Reshaping an antibody against an mRNA interferase

The starting design is an antibody Fv that sits across strands and loops of its target, an mRNA interferase, with both chains making contact. None of these binders has been made or tested, and all structures and binding effects are computed.

Target: MMIKRGDVYYADLAGVKGSEQGGIRPVVVVQNDKGNRYSKTIIVAPISKKMSKPPIPTHVIFSNSALSYVSMILCEQLRTIDKSRLGQWICTLDKKTMEKIDHAIMVSLSL

Starting design: VH: QVQLVQSGAEVKKPGSSVKVSCKASGGLFNNNHIHWVRQAPGQGLEWIGRISLHNDKTNYNQKFKGRATITADKSTSTAYMELSSLRSEDTAVYYCARIIVGPELPKVYWGQGTLVTVSS VL: QIQLTQSPSSLSASVGDRVTITCSASSSVSLLYWYQQKPGKAPKAWIYYTKNLASGVPSRFSGSGSGTDYTLTISSLQPEDFATYYCQQDFSGIWTFGGGTKVEIK

Folding the sequences together gives this model.
């Protein structure tokens, strides 16, 4: 089985400071699939449970039956991580949600 | 509060089939993965396969491909594992295991096990 | 497919001993689980993701490792720790178990 763009895994995001999203949490793979196949690292965006905090344009809020709770993808906190940081596979996001993530990444990077 | 209750012990003849059920309670069923694992007497744990309940996708240990069939009924929150063409070496305790996804860590829960005895 | 090799397959130890169990993977793996199983009982998740103790697991247990080599350590063995321990890896929903290490009373 190969890691693919749109896959959601638990990952250990150790080594964070301040407002950086850390700890074990779900992440979505946002790296292209050629990179996913051939690199030892992947680019991910952390996922958190949606809370009362107002979202910003780089946040993607989604509800998905596979996660059972309203979730927020933090596209401003992109991380390159070694594949060994990945734990349990959770699900793969649909195309509609990935299109929202694409837009949020473009906003985050001024593209 | 999360429980997996499996069907009772079975005695089967070689060449027959067995279907073990695993009823889940507590938590949401659709965001889970159900795994089936067996353990022959005095032996280690052997993975049979899994079903992913959000998309009904299955995957099997190659050893059991063609003999094992894993299904689920979402309306009754029940997963099933059917093993055909039984042999004496299929005598084992069969476990289901449920992985519940949460915002922090996953939780893994096991059923009580179902003894399947294959004898003539 | 990844193979997990546990060592030793069994060991005898006395209460108070330090016990180390190893799990070697045939290729680099993601974060690894450990399970404890007592006779006649289902396995229990013991250590999640290499080093994170499950709820209720005593602090005398620890886990470490990366890449291909992982360990479970019991710093001072207690009577309730006599069991079989399994390592396990989950890769995209495919499970692989080690062969187990039986810890027995000396």
């Amino acid at each position: 089985m190969m890691i693919k763009r749109g896959d959601v895994y638990y990952a250990d995001l150790a080594g964070v400071k301040g407002s950086e999203q850390g700890g074990i949490r779900p992440v979505v793979v946002v790296q292209n699939d050629k990179g996913n196949r051939y690199s030892k690292t992947i680019i991910v965006a952390p996922i958190s449970k949606k809370m009362s905090k107002p979202p910003i344009p780089t946040h993607v809020i989604f509800s998905n039956s596979a996660l059972s709770y309203v979730s927020m993808i933090l596209c401003e906190q992109l991380r390159t991580i070694d594949k060994s940081r990945l734990g349990q596979w959770i699900c793969t996001l649909d195309k509609k949600t990935m299109e929202k993530i694409d837009h949020a990444i473009m906003v985050s990077l001024s593209l | 509060q999360v429980q997996l209750v499996q069907s009772g012990a079975e005695v089967k003849k070689p060449g027959s089939s067995v279907k073990v059920s695993c009823k889940a309670s507590g938590g949401l069923f659709n965001n889970n993965h159900i795994h089936w694992v067996r353990q022959a007497p005095g032996q280690g744990l052997e993975w049979i396969g899994r079903i992913s309940l959000h998309n009904d996708k299955t995957n099997y240990n190659q050893k059991f491909k063609g003999r094992a069939t894993i299904t689920a009924d979402k309306s009754t929150s029940t997963a099933y594992m059917e093993l055909s063409s039984l042999r004496s070496e299929d005598t084992a305790v069969y476990y289901c295991a449920r992985i519940i996804v949460g915002p922090e860590l996953p939780k893994v829960y096991w059923g009580q096990g179902t003894l399947v005895t294959v004898s003539s | 497919q990844i193979q997990l090799t546990q060592s030793p397959s069994s060991l005898s130890a006395s209460v108070g001993d330090r016990v180390t169990i190893t799990c070697s993977a045939s290729s680099s793996v993601s974060l690894l689980y450990w399970y404890q199983q007592k006779p006649g009982k289902a396995p229990k998740a013991w250590i999640y993701y290499t080093k994170n103790l499950a709820s209720g697991v005593p602090s005398r247990f620890s886990g470490s490792g990366s890449g291909t080599d992982y360990t479970l350590t019991i710093s001072s063995l207690q009577p309730e720790d006599f069991a079989t321990y399994y390592c396990q890896q989950d890769f995209s929903g495919i499970w692989t178990f080690g062969g187990g290490t039986k810890v027995e009373i000396k």

Numbering is sequential along each chain. Heavy-chain His33 and His54 rest against target Trp89, while the third heavy-chain binding loop covers target Tyr10, Ile24 and Tyr69. Light-chain Tyr49 also meets target Tyr10 and Ile24, and the third light-chain loop reaches target Met1, Tyr9 and Gln88.

Engineered into the starting design, light-chain p.Ile94Val is predicted to preserve binding. Isoleucine leans on target Met1, whereas the shorter valine makes no lasting contact, so that touch seems dispensable. The swap is set aside.

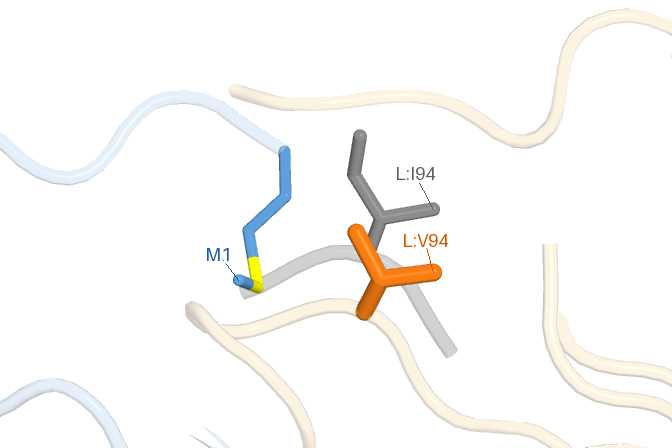
Light-chain p.Ile94Val beside target Met1, with the old side chain gray, the new one orange and the target blue. The close-ups each come from a single predicted structure, whose polar contacts are dashed; the discussion ignores those that don't recur across predictions.

The binder bearing heavy-chain p.Arg50Leu is predicted to perform like the starting design. Neither residue steadily engages the target, which may be why removing the positive charge matters little. Arginine stays.

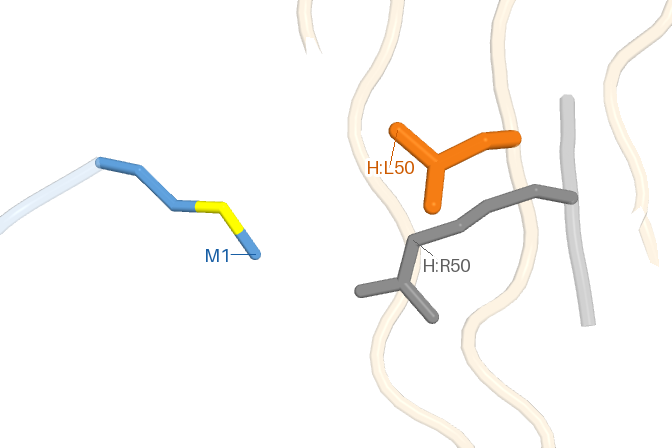
Heavy-chain p.Arg50Leu, shown with target Met1.

In a word, the prediction for light-chain p.Ser92Ile is better. Serine touches target Met1 and hydrogen-bonds to target Tyr9. Isoleucine gives up that bond but nestles against target Met1, Ile3, Tyr9 and Leu86, and its backbone hydrogen-bonds to that of target Gly87. This hydrophobic patch probably favors a larger, nonpolar partner. Among other shifts, heavy-chain Lys57 meets target Trp89, and light-chain Tyr49 loses its hydrogen bond to the target Gln88 backbone. This becomes the best design so far.

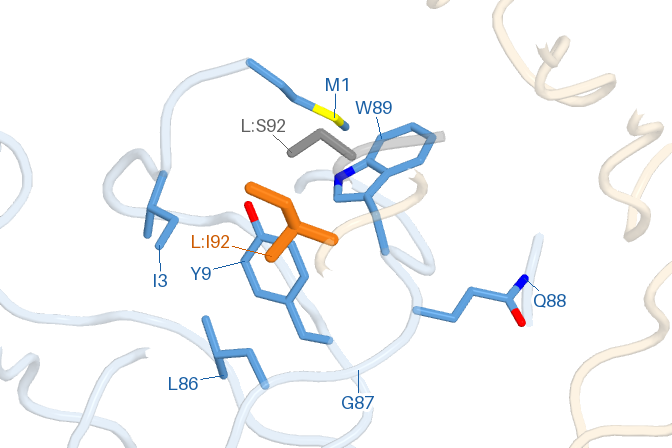
Light-chain p.Ser92Ile with target Met1, Ile3, Tyr9, Leu86 and Gly87.

With heavy-chain p.Asn30Ser, the binder is expected to stick about as well as the best design so far. Asparagine only grazes target Ser65, while serine settles against it and hydrogen-bonds to its backbone. A salt bridge also appears between heavy-chain Glu104 and target Arg25. New polar contacts may only repay the cost of displacing water, and the swap is not kept.

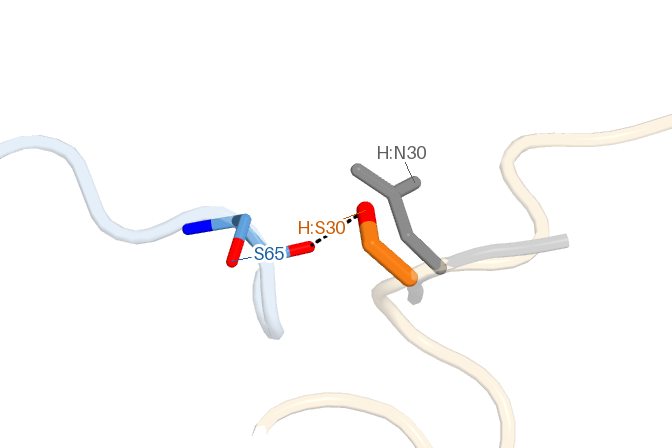
Heavy-chain p.Asn30Ser with target Ser65.

Added to the best design so far, light-chain p.Gly93Tyr tightens predicted binding. Glycine skims target Gly87, Gln88 and Trp89, whereas tyrosine supplies a ring to lay against the tryptophan. Hydrogen bonds form between heavy-chain His33 and target Gln88 and between the backbones of light-chain Ile92 and target Trp89, and heavy-chain Glu104 pairs with target Arg25. Aromatic packing and these bonds plausibly outweigh contacts lost elsewhere with target Met1 and Trp89. The swap is carried forward.

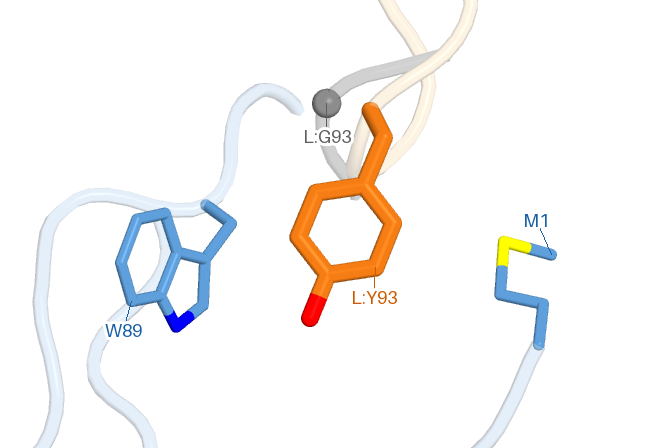
Light-chain p.Gly93Tyr with target Met1 and Trp89.

The binder bearing heavy-chain p.Ile99Val is predicted to outperform the best design so far. Isoleucine presses on target Gln88, which valine hardly reaches, and heavy-chain Asn31 gains a hydrogen bond to target Ser68. A smaller side chain may let the loops settle differently, though the contacts do not clearly explain the gain. Valine is kept.

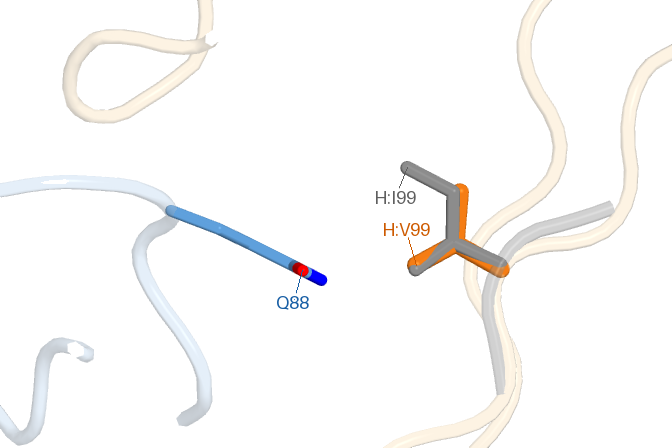
Heavy-chain p.Ile99Val with target Gln88.

For heavy-chain p.Val101Ser, the computed verdict is worse. Valine lies against target Ile90; serine instead meets target Tyr10 and uses its backbone to hydrogen-bond to target Ser68. These contacts apparently cannot replace the pairing of hydrophobic side chains, so valine remains.

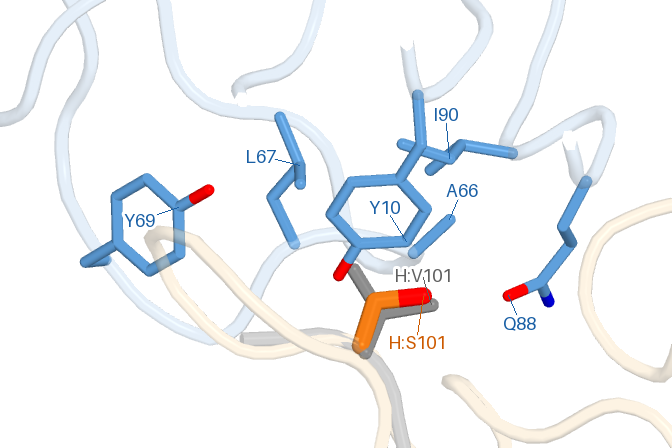
Heavy-chain p.Val101Ser with target Tyr10, Tyr69, Gln88 and Ile90.

Carrying light-chain p.Val29Thr, the binder is modelled to hold on about as well as the best design so far. The similarly shaped side chains both merely brush target Ser84, and the added hydroxyl finds no partner on the target. The swap is dropped.

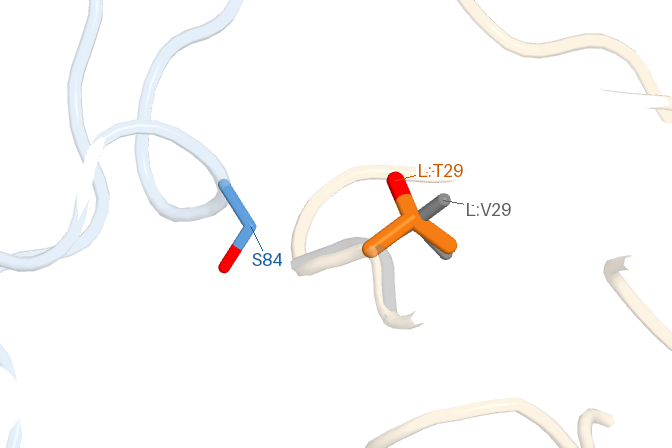
Light-chain p.Val29Thr with target Ser84.

In the next round, light-chain p.Tyr49Glu greatly loosens predicted binding. Tyrosine lies against target Tyr10 and Ile24. The glutamate variant cannot be placed reliably on the target, so its contacts are unknown, but a charge is probably a poor substitute for a ring on this largely nonpolar surface. Tyrosine is retained.

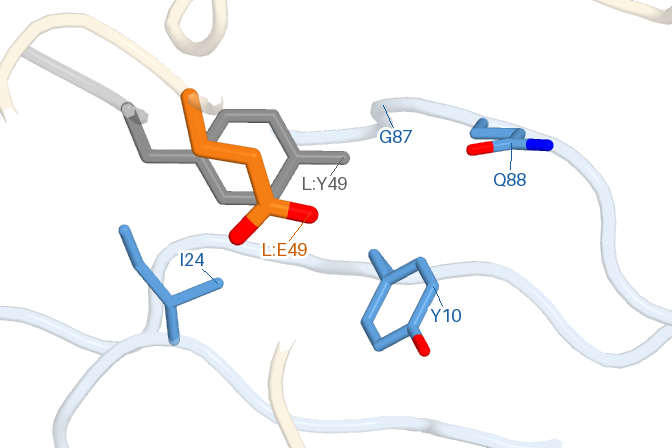
Light-chain p.Tyr49Glu with target Tyr10, Ile24, Gly87 and Gln88.

The binder bearing light-chain p.Phe91Trp is expected to perform like the best design so far. Phenylalanine contacts target Met1 and Leu86. Tryptophan keeps the leucine contact, leaves the methionine and hydrogen-bonds to the backbone of target Lys83. Even with added contacts from light-chain Asp90 and heavy-chain Ser52, the trade looks even, and phenylalanine stays.

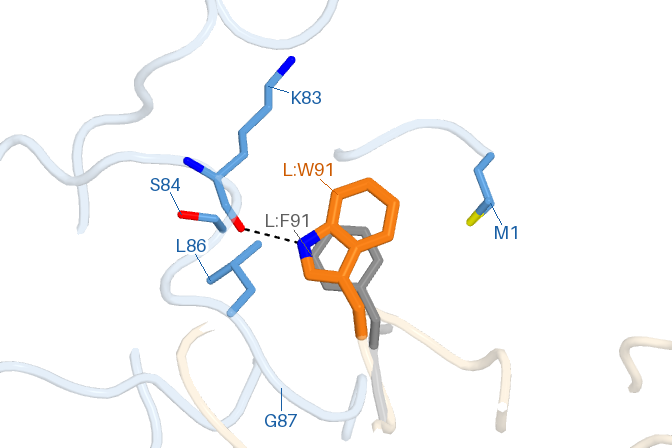
Light-chain p.Phe91Trp with target Met1, Lys83 and Leu86.

Summed up briefly, the prediction for light-chain p.Phe91Val is far worse. Valine loses target Met1 and scarcely reaches target Leu86. Heavy-chain Val99 and Val101 gain contacts, but heavy-chain Leu28, Asn30 and Lys57 lose theirs. Together with the previous round, this suggests that the position needs a large, perhaps aromatic, side chain to seat the antibody. The swap is discarded.

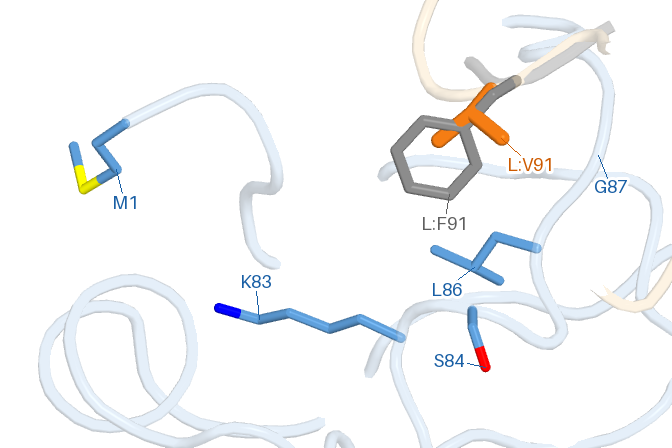
Light-chain p.Phe91Val with target Met1, Lys83 and Leu86.

With heavy-chain p.Leu105Met, the binder is predicted to stick about as well as the best design so far. Leucine rests on target Ile24, while the more flexible methionine only grazes target Tyr10. The leucine contact seems nonessential, but with nothing gained, the design is unchanged.

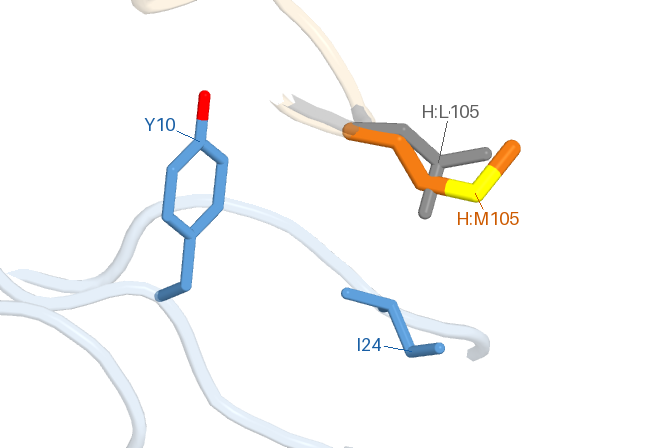
Heavy-chain p.Leu105Met with target Tyr10 and Ile24.

Built into the best design so far, heavy-chain p.Pro106Trp sharply weakens computed binding. Proline sits against target Tyr10, and with tryptophan no trustworthy bound arrangement emerges. The bulky ring may not fit, or the loop may depend on proline's rigidity. Proline stays.

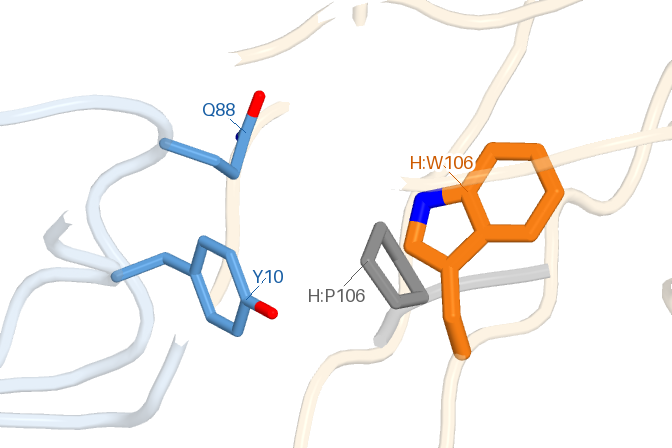
Heavy-chain p.Pro106Trp with target Tyr10 and Gln88.

The binder bearing heavy-chain p.Glu104Met is predicted to underperform the best design so far. Glutamate forms a salt bridge with target Arg25, whereas uncharged methionine just skims target Tyr10, Ile24 and Arg25. Losing the charge pair without gaining firm packing is the likely cost, and glutamate is retained.

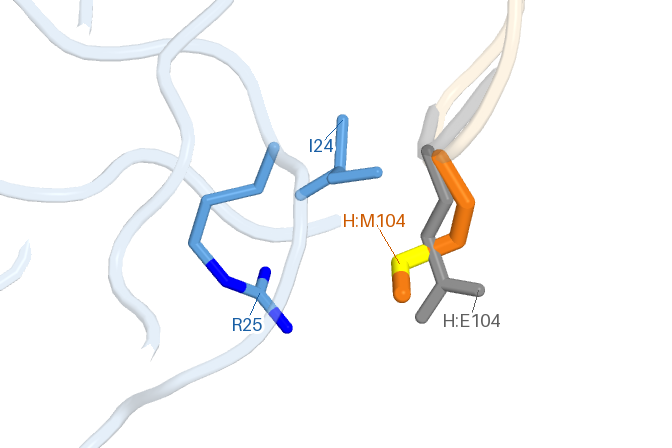
Heavy-chain p.Glu104Met with target Ile24 and Arg25.

Carrying heavy-chain p.Lys57Glu, the binder is expected to stick far worse than the best design so far. Lysine lies against target Trp89, which glutamate hardly contacts, and heavy-chain Asn31 loses its hydrogen bond to target Ser68. An electron-rich tryptophan ring generally suits a long, positive side chain better than a negative one, which may explain the drop. The swap is not kept.

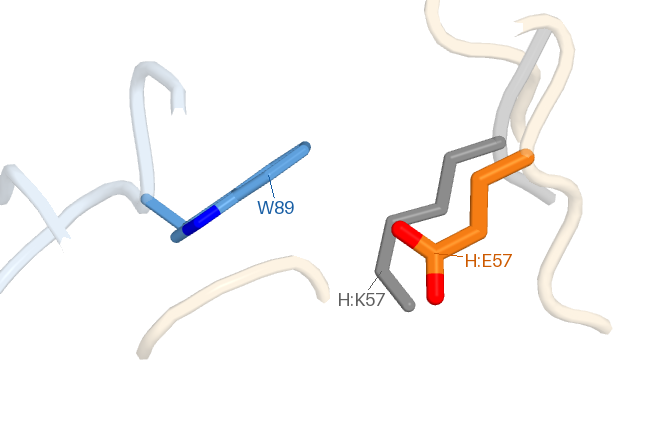
Heavy-chain p.Lys57Glu with target Trp89.

The best design overall combines light-chain p.Ser92Ile and p.Gly93Tyr with heavy-chain p.Ile99Val. It is predicted to bind far better than the start, and its interface is modelled with confidence.

Final design: VH: QVQLVQSGAEVKKPGSSVKVSCKASGGLFNNNHIHWVRQAPGQGLEWIGRISLHNDKTNYNQKFKGRATITADKSTSTAYMELSSLRSEDTAVYYCARVIVGPELPKVYWGQGTLVTVSS VL: QIQLTQSPSSLSASVGDRVTITCSASSSVSLLYWYQQKPGKAPKAWIYYTKNLASGVPSRFSGSGSGTDYTLTISSLQPEDFATYYCQQDFIYIWTFGGGTKVEIK

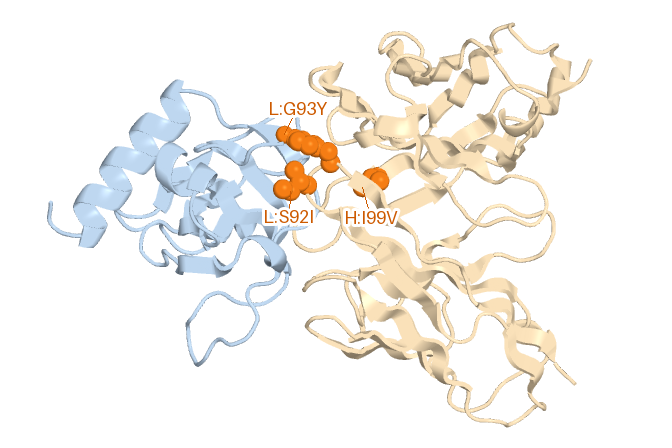
The whole final complex, with the target pale blue, the binder pale orange and the side chains that differ from the start as orange spheres.

Against this target, the predictions favor hydrophobic and aromatic coverage from the light chain: isoleucine at position 92 for the patch around target Met1, Ile3 and Tyr9, tyrosine at 93 for target Trp89, a large ring at 91 for target Leu86, and tyrosine at 49 for target Tyr10 and Ile24. On the heavy chain, they favor the smaller valine at 99, nonpolar valine at 101 against target Ile90, proline at 106 against target Tyr10, a negative charge at 104 facing target Arg25, and lysine at 57 beside target Trp89.

They argue against glutamate at light-chain 49 or heavy-chain 57, a small side chain at light-chain 91, a small polar one at heavy-chain 101, and great bulk at heavy-chain 106. The swaps tried at light-chain 29 and 94 and heavy-chain 30, 50 and 105 make little predicted difference, even where a new hydrogen bond forms.